Student: The target is a GIY-YIG domain-containing protein from Bacillota: MRYEEKIKIAKESGITIPEGILNKNIVGIYEFFKIKGNEEFCFYIGKSTDIVYRLLGSSSGHIYMYINNNFSKTVPLKIKEYRDDGYDIKVKIIEVDYSDNSFSKAAHRLALVELQEIVKYQEMGQCQFQVPEGVGTNEEKFWTENYKKE

The starting nanobody, numbered sequentially like the target, is: QLQLQESGPGLVKPSETLSLTCTVSGGSVSEIYLSWGWIRQPPGKGLEWIGHIYSLGSTRYNPSLENRVTISVDTSKNQFSLKLSSVTAADTAVYYCARRSLRYDDGVPSLYRGQGTLVTVSS

Predicted structure:
Amino acid sequence: MRYEEKIKIAKESGITIPEGILNKNIVGIYEFFKIKGNEEFCFYIGKSTDIVYRLLGSSSGHIYMYINNNFSKTVPLKIKEYRDDGYDIKVKIIEVDYSDNSFSKAAHRLALVELQEIVKYQEMGQCQFQVPEGVGTNEEKFWTENYKKE
Amino acid sequence: QLQLQESGPGLVKPSETLSLTCTVSGGSVSEIYLSWGWIRQPPGKGLEWIGHIYSLGSTRYNPSLENRVTISVDTSKNQFSLKLSSVTAADTAVYYCARRSLRYDDGVPSLYRGQGTLVTVSS
């Protein structure tokens, strides 16, 4: 199935994807929103060096998995849950300049933009279930016992 | 209010360098969620993307032009510029400077462009 067909099927399934993203490689951030009326609520933010593949790729693309009835991963499952609950889904993308003379600088810039967006939406009470890579249950338990506010 | 004003010579001789400047008011060329660029429209043809520059100075150019194009930014004057070398009559066009959003939402990323300036390449 071609990307154009996947986008058409996604739109018919209540998922809005930005136009003009095909035929180029976009490095950046993707943001998933559930929509009811005029309100947008962000529920997932990720980063990729190939946004279109991450959304629509045949093996693990978040949106492709959903339209192919594969809910074995967190994001497709969340899409299904919200769609079943009457929400439309919207995707937004932020292009990040990945050019540098240092791979480490470019990679950190991409990671920094992702974190900035996650924190922005968490301060608004959104995007609540994500934790940084490498944070596990021991860190959560320590935090729960010593720092969690009521 | 955002304003983009193109400036530069309207007539350029073949083989010389076309040089244009865009002055930005009501916004900043240093904004990290924006890129700044140039588009042209030859007589009777569609719009052609030339290239853009990110706030940190990296550039992307149309592959068909990339060996002749330089886009640069001057943050102290809040301006960005285009140099197109070795011009021919085929480079005669209306040239527009533009602000491109790096945020993609419901439609095509927002693009705000200036009024344009005609540059004629002629002996």
């Amino acid at each position: 199935m071609r990307y154009e067909e996947k986008i058409k099927i996604a739109k018919e399934s209540g998922i809005t994807i930005p136009e003009g993203i095909l035929n180029k490689n976009i490095v950046g951030i993707y943001e998933f929103f559930k929509i009811k009326g005029n309100e947008e609520f962000c529920f997932y933010i990720g980063k990729s060096t190939d946004i279109v593949y991450r959304l629509l790729g045949s093996s693990s693309g978040h949106i492709y998995m959903y339209i192919n009835n594969n809910f074995s991963k967190t994001v497709p499952l969340k899409i299904k849950e919200y769609r079943d609950d009457g929400y439309d889904i919207k995707v937004k993308i932020i292009e990040v300049d990945y050019s540098d003379n240092s791979f480490s600088k470019a990679a950190h810039r991409l990671a920094l933009v992702e974190l900035q967006e996650i924190v922005k939406y968490q301060e608004m009470g959104q995007c609540q279930f994500q934790v940084p890579e490498g944070v596990g249950t021991n860190e959560e338990k320590f935090w729960t016992e010593n720092y969690k506010k009521e | 209010q955002l304003q983009l004003q193109e400036s530069g010579p309207g007539l350029v001789k073949p083989s010389e360098t076309l040089s244009l400047t865009c002055t930005v008011s009501g916004g900043s060329v240093s904004e990290i969620y924006l890129s700044w660029g140039w588009i042209r429209q030859p007589p009777g043809k569609g719009l052609e993307w030339i290239g853009h520059i990110y706030s940190l100075g990296s550039t992307r150019y149309n592959p068909s032009l990339e060996n002749r194009v330089t886009i640069s930014v001057d943050t102290s004057k809040n301006q960005f510029s285009l140099k197109l070398s070795s011009v021919t009559a085929a480079d005669t066009a209306v040239y527009y400077c533009a602000r491109r959003s790096l945020r993609y939402d419901d439609g095509v990323p927002s693009l705000y462009r200036g009024q344009g300036t005609l540059v004629t390449v002629s002996s």

All structures and changes in binding here are predicted, not measured.

The first mutation is Y54N in the binder's CDR2. Y54 lies against target E95 and D97 and hydrogen-bonds to E95. Is predicted binding tighter or looser?

Tutor: Much looser, and the mutant has no reliable docking position. Asparagine is still polar, but probably lacks the reach and broad face of the tyrosine ring. The starting design remains our baseline.

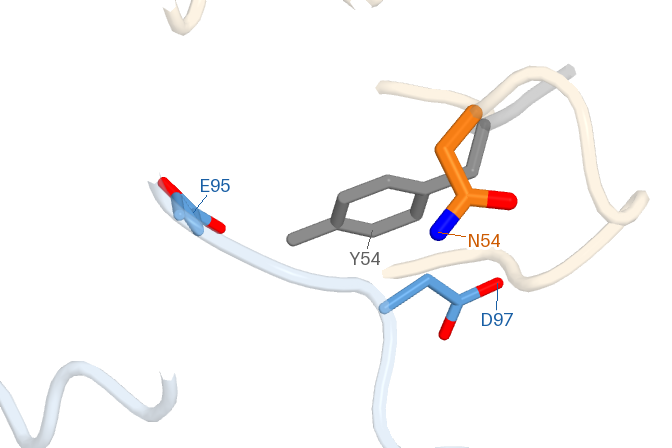
Y54N is overlaid on the earlier pose, with the old side chain gray, the new one orange, and target E95 and D97 blue. Each close-up shows one of several predicted models, with close polar atoms joined by dashes; the text counts only contacts that most of the models share.

Student: The next mutant combines R100H, D105Y and G107N in CDR3. R100 forms a salt bridge with target E95, D105 does so with target K90 and K92, and G107 grazes target P18 and E19. Should we expect the target to be bound less tightly?

Tutor: Yes, far less tightly, with no convincing complex. Removing the negative charge that pairs with two lysines is a plausible cost, but the three mutations cannot be separated here.

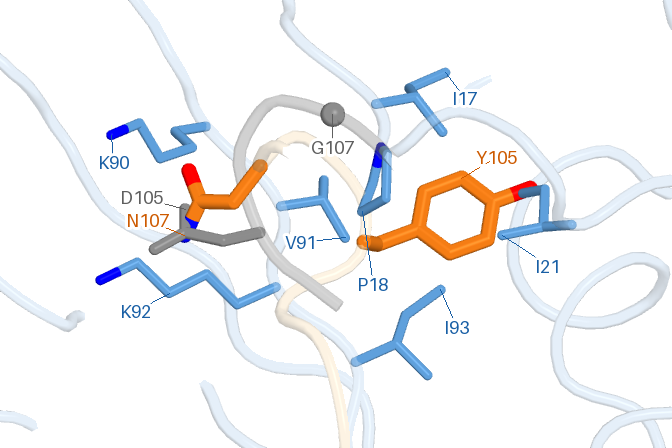
D105Y and G107N are overlaid on the earlier pose, near target residues including P18, K90 and K92.

Student: Besides pairing with target E95, R100 sits near the positive target K24. Is R100K alone a predicted upgrade or downgrade?

Tutor: A downgrade, and its placement is uncertain. Lysine keeps the charge, so charge alone is not enough. It may pair less well with E95 while still being repelled by K24.

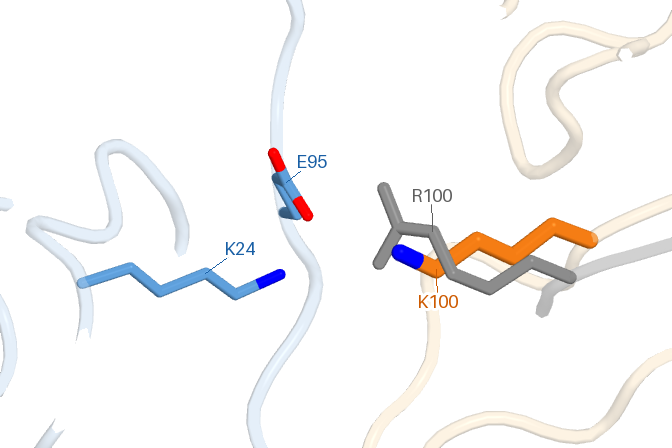
R100K is shown with target K24 and E95.

Student: In CDR3, Y104 nestles among target P18, I21, K24, I26 and I93. It hydrogen-bonds to target K24 and E95, and its backbone bonds to that of I93. Tighter or looser modelled binding after Y104Q?

Tutor: Neither, really, so the baseline stands. Glutamine keeps the backbone bond and still rests against P18 and I93. Nearby, binder D106 loses its salt bridge to target K90 and sits near the negative target E19. The backbone pairing and some packing seem to suffice without the ring.

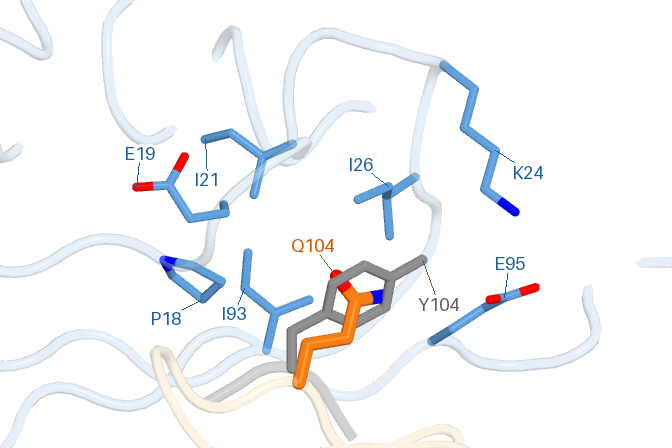
Y104Q is shown among target residues including P18, I21, K24, I26, I93 and E95.

Student: S58 in CDR2 hydrogen-bonds to target D97. Is the target predicted to be held less tightly after S58D?

Tutor: Yes, much less tightly, and no dependable pose emerges. Serine can donate a hydrogen bond to D97, whereas aspartate normally cannot, and the two negative charges probably repel.

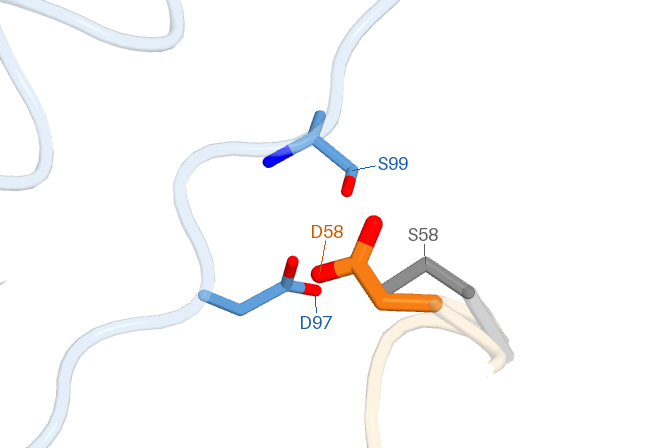
S58D is overlaid on the earlier pose beside target D97 and S99.

Student: Now take Y33T, L102R and P109N together. Y33 in CDR1 leans on target I94. In CDR3, L102 lies against target E95 and shares a backbone hydrogen bond with it, while P109 just brushes target E19. A computed upgrade or downgrade?

Tutor: A large downgrade, with no trustworthy arrangement to inspect. The mutant gives up an aromatic ring, a hydrophobic side chain and a proline's rigidity at once, so no single mutation can take the blame.

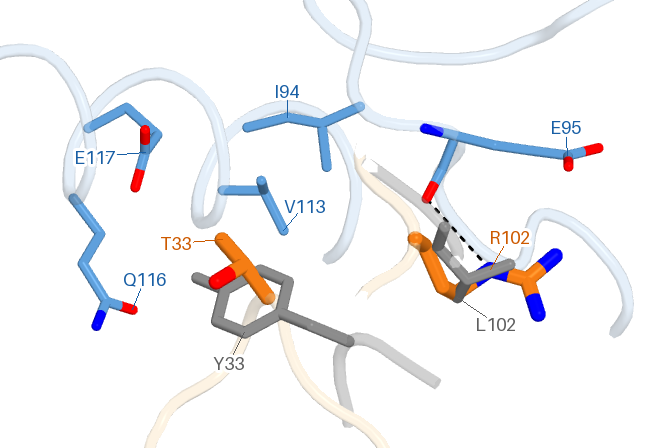
L102R and Y33T are shown with target I94, E95, V113, Q116 and E117.

Student: L102F keeps that residue beside target E95 hydrophobic. Does the prediction come out tighter or looser?

Tutor: Far looser, and the binder finds no settled position. Phenylalanine has the same backbone groups to offer, so the likely trouble is its bulky, flat ring, which may keep the two backbones from lining up.

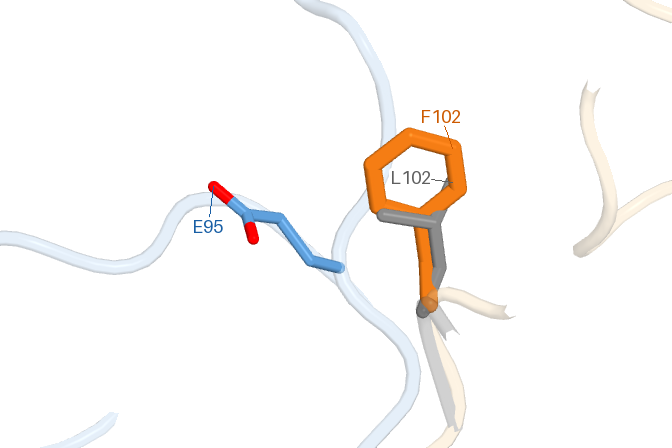
L102F is shown beside target E95.

Student: Back to Y104, with its ring among target P18, I21, K24, I26 and I93. Is weaker binding expected after Y104V?

Tutor: Yes, weaker, and the new contacts are too uncertain to describe. Since glutamine is tolerated, losing the ring cannot be the whole explanation. Valine is short and branches next to the backbone, so it may reach too little of the target or distort the loop.

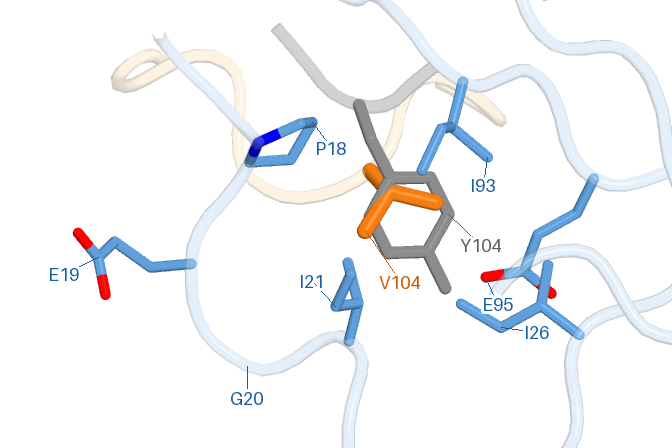
Y104V is shown with target residues including P18, I21, I26 and I93.

Student: What about P109N alone, where the proline only skims target E19? Is that an upgrade or a downgrade in predicted binding?

Tutor: Neither; a sideways move, and the baseline keeps proline. Asparagine makes no lasting target contact, and binder R100 is no longer close to target K24. This suggests that the earlier triple mutant suffers mainly from Y33T, L102R or both.

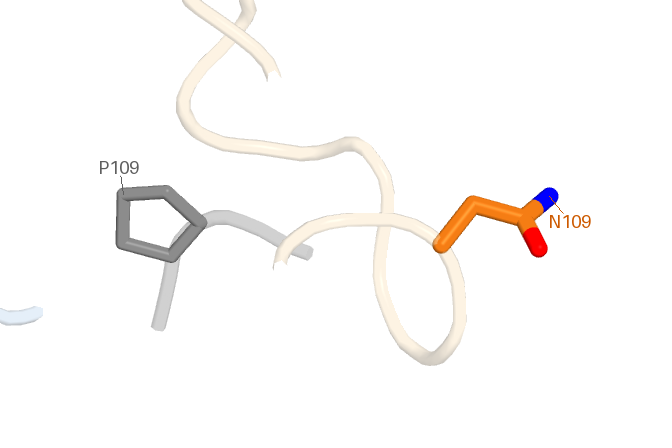
P109N is shown with the old binder overlaid on the new pose and no target residue near enough to draw.

Student: R103 in CDR3 rests on target I94 and forms a salt bridge with target E117, close to the positive target K120. Tighter or looser in the prediction after R103Y?

Tutor: Tighter, and this mutant becomes the baseline. Tyrosine lies against target K92 and I94 and hydrogen-bonds to target E31, while binder Y33 gains contact with E117. Binder Y54 and R60 lose their hydrogen bonds to target E95 and S99, respectively. Covering the target strand with a ring and easing repulsion from K120 may outweigh the lost bonds and salt bridge.

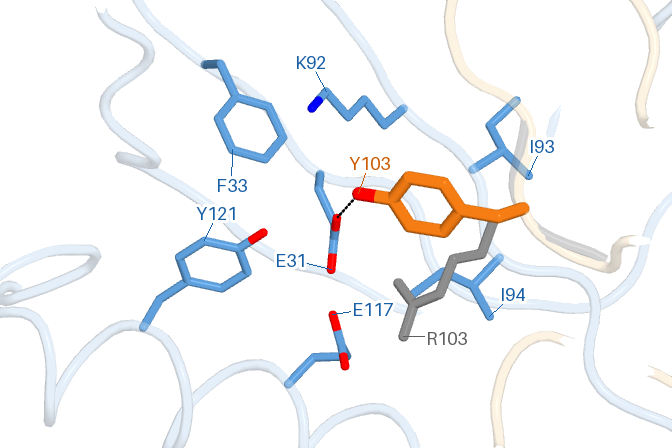
R103Y is shown with target residues including E31, K92, I94 and E117.

Student: On that baseline, L102A shortens the leucine that touches target E95 and pairs with its backbone. Will the modelled binder hold less tightly?

Tutor: Yes, far less tightly, with no clear binding pose. Both alanine and phenylalanine fare badly, so the position seems to need leucine's size and shape, perhaps to brace the loop for backbone pairing.

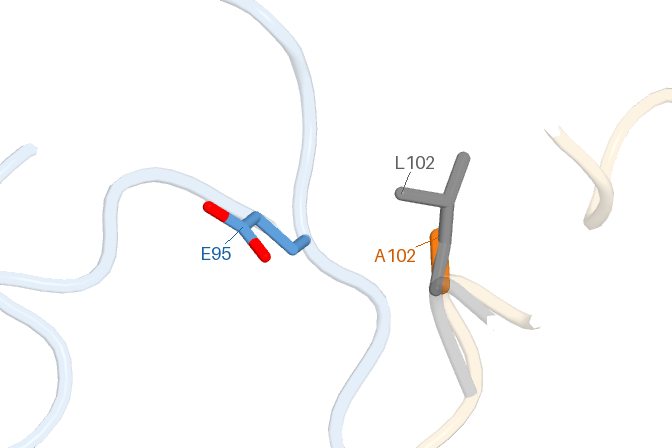
L102A is shown beside target E95.

Student: S58Q puts a longer, neutral side chain where serine hydrogen-bonds to target D97. An expected upgrade or downgrade?

Tutor: A downgrade. Glutamine reaches target R109 but gives up the bond to D97. Taken with S58D, this suggests that a small hydrogen-bond donor suits the spot.

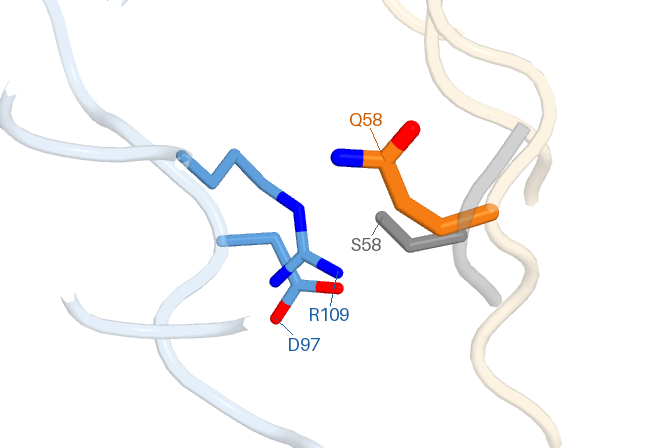
S58Q is shown with target D97 and R109.

Student: In the baseline's CDR3, D106 has a salt bridge to target K90 and a backbone hydrogen bond with target E19. Is computed binding tighter or looser after D106S?

Tutor: About the same, so D106 stays in the baseline. Serine preserves the backbone bond and hydrogen-bonds to K90. A neutral polar partner apparently serves that lysine about as well as a charged one.

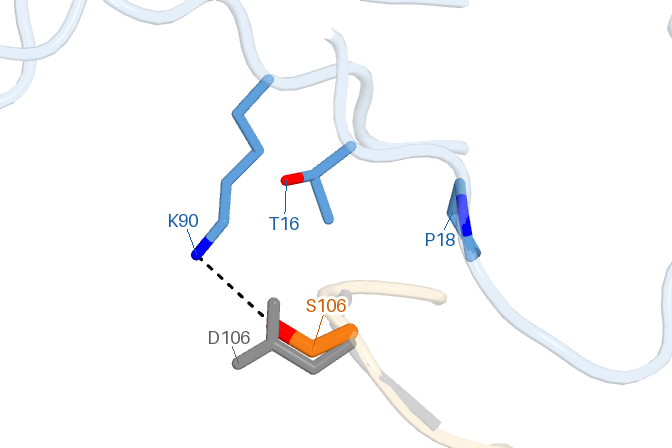
D106S is shown with target T16, P18 and K90.

Student: R60 in CDR2 now makes only glancing contact with target D97 and S99. Is the target expected to be bound less tightly after R60K?

Tutor: No, about equally tightly, and the baseline is unchanged. Lysine has no persistent target contact, but arginine probably offers little to lose in this pose.

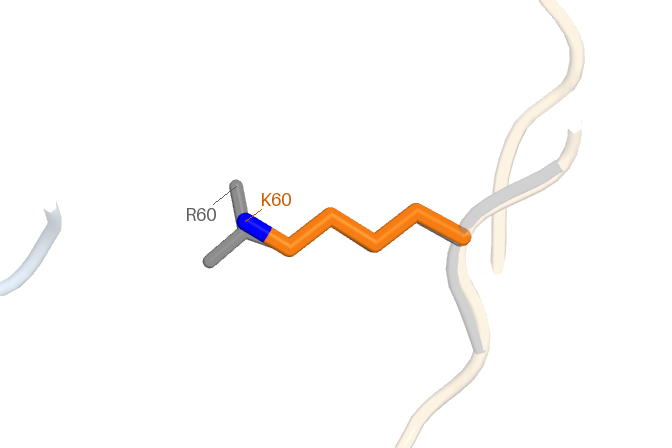
R60K is shown with the old binder overlaid on the new pose and no target residue within drawing range.

Student: R100H now comes alone, replacing the arginine that pairs with target E95 near target K24. Do the predictions make it an upgrade or a downgrade?

Tutor: Neither, and it is not carried forward. Histidine makes no stable target contact, and binder Y104 loses its hydrogen bond to E95. Being mostly neutral, histidine may shed attraction and repulsion together, whereas lysine would keep the repulsion. The baseline differs from that of R100K, though, so the comparison is tentative.

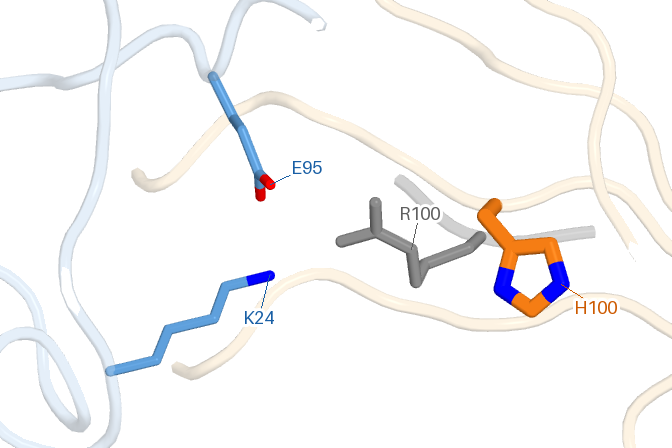
R100H is shown with target K24 and E95.

Student: The binder's own E31, in CDR1, has no regular contact with the target. Tighter or looser predicted binding after E31S?

Tutor: Tighter, so E31S joins R103Y in the baseline. Serine makes no regular contact either, and binder D106 loses its salt bridge to target K90. The contacts do not explain this gain.

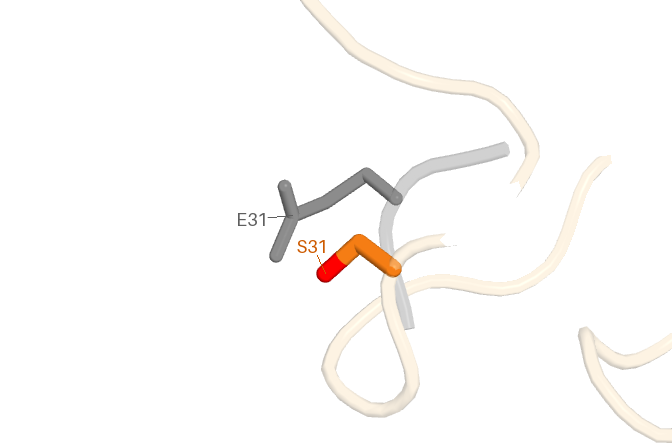
Binder E31S is shown with no target residue close enough to draw.

Student: Consider W36S in CDR1, S55A in CDR2 and D106S together. Neither W36 nor S55 consistently touches the target, and D106 now only grazes target T16, P18, E19 and K90. Is a looser hold predicted?

Tutor: No, a tighter one, and all three are kept. S106 hydrogen-bonds to K90 and pairs with the backbone of E19. Binder R60 gains a salt bridge to target D97 and a hydrogen bond to target S99. The loops may seat better, but D106S alone makes little difference on an earlier baseline, so the credit belongs to the combination.

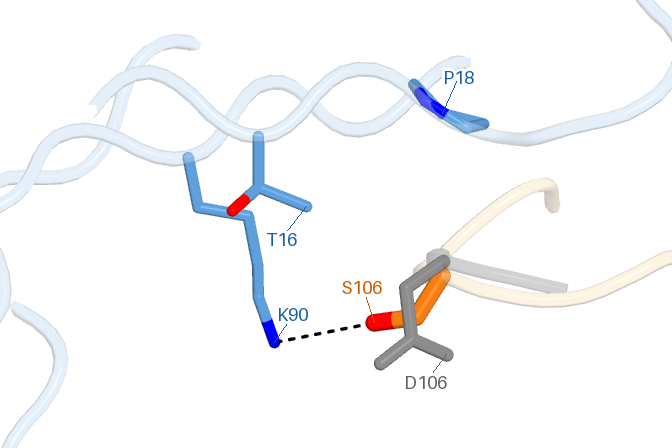
D106S from the combined mutant is shown with target T16, P18 and K90.

Student: Which design is best overall?

Tutor: The one carrying E31S, W36S, S55A, R103Y and D106S. It is predicted to bind far better than the start, with a confidently modelled interface: QLQLQESGPGLVKPSETLSLTCTVSGGSVSSIYLSSGWIRQPPGKGLEWIGHIYALGSTRYNPSLENRVTISVDTSKNQFSLKLSSVTAADTAVYYCARRSLYYDSGVPSLYRGQGTLVTVSS

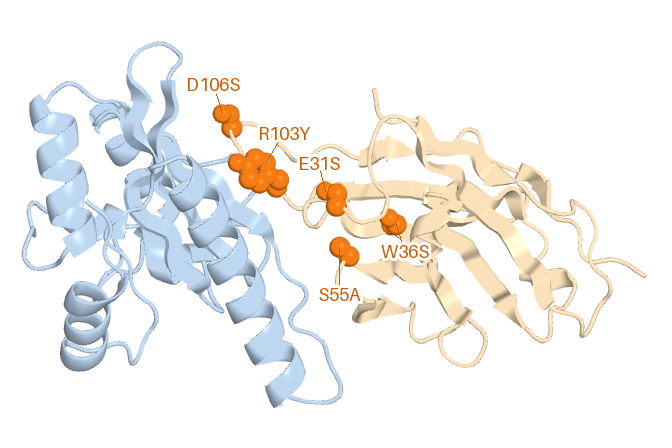
The final complex is shown with the target pale blue, the binder pale orange, and side chains that differ from the start as orange spheres.

Student: What does this target want from a binder?

Tutor: The predictions favor a CDR3 whose residues 102 and 104 pair with the backbone of target E95 and I93. They prefer leucine at 102 and tyrosine over arginine at 103, against target K92 and I94, while 104 accepts tyrosine or glutamine. Binder D105 pairs with target K90 and K92, though it is never changed alone, and serine suffices at 106.

In CDR2, they favor tyrosine at 54 and a small hydrogen-bond donor at 58, both beside target D97. Binder Y33 and L56 add contacts with the target helix, although their separate worth is unknown. Serine is preferred to glutamate at binder position 31, for unclear reasons.

The changes to avoid for predicted binding are an acid or a longer side chain at 58, a much smaller or bulkier one at 102, asparagine at 54, lysine at 100 and valine at 104.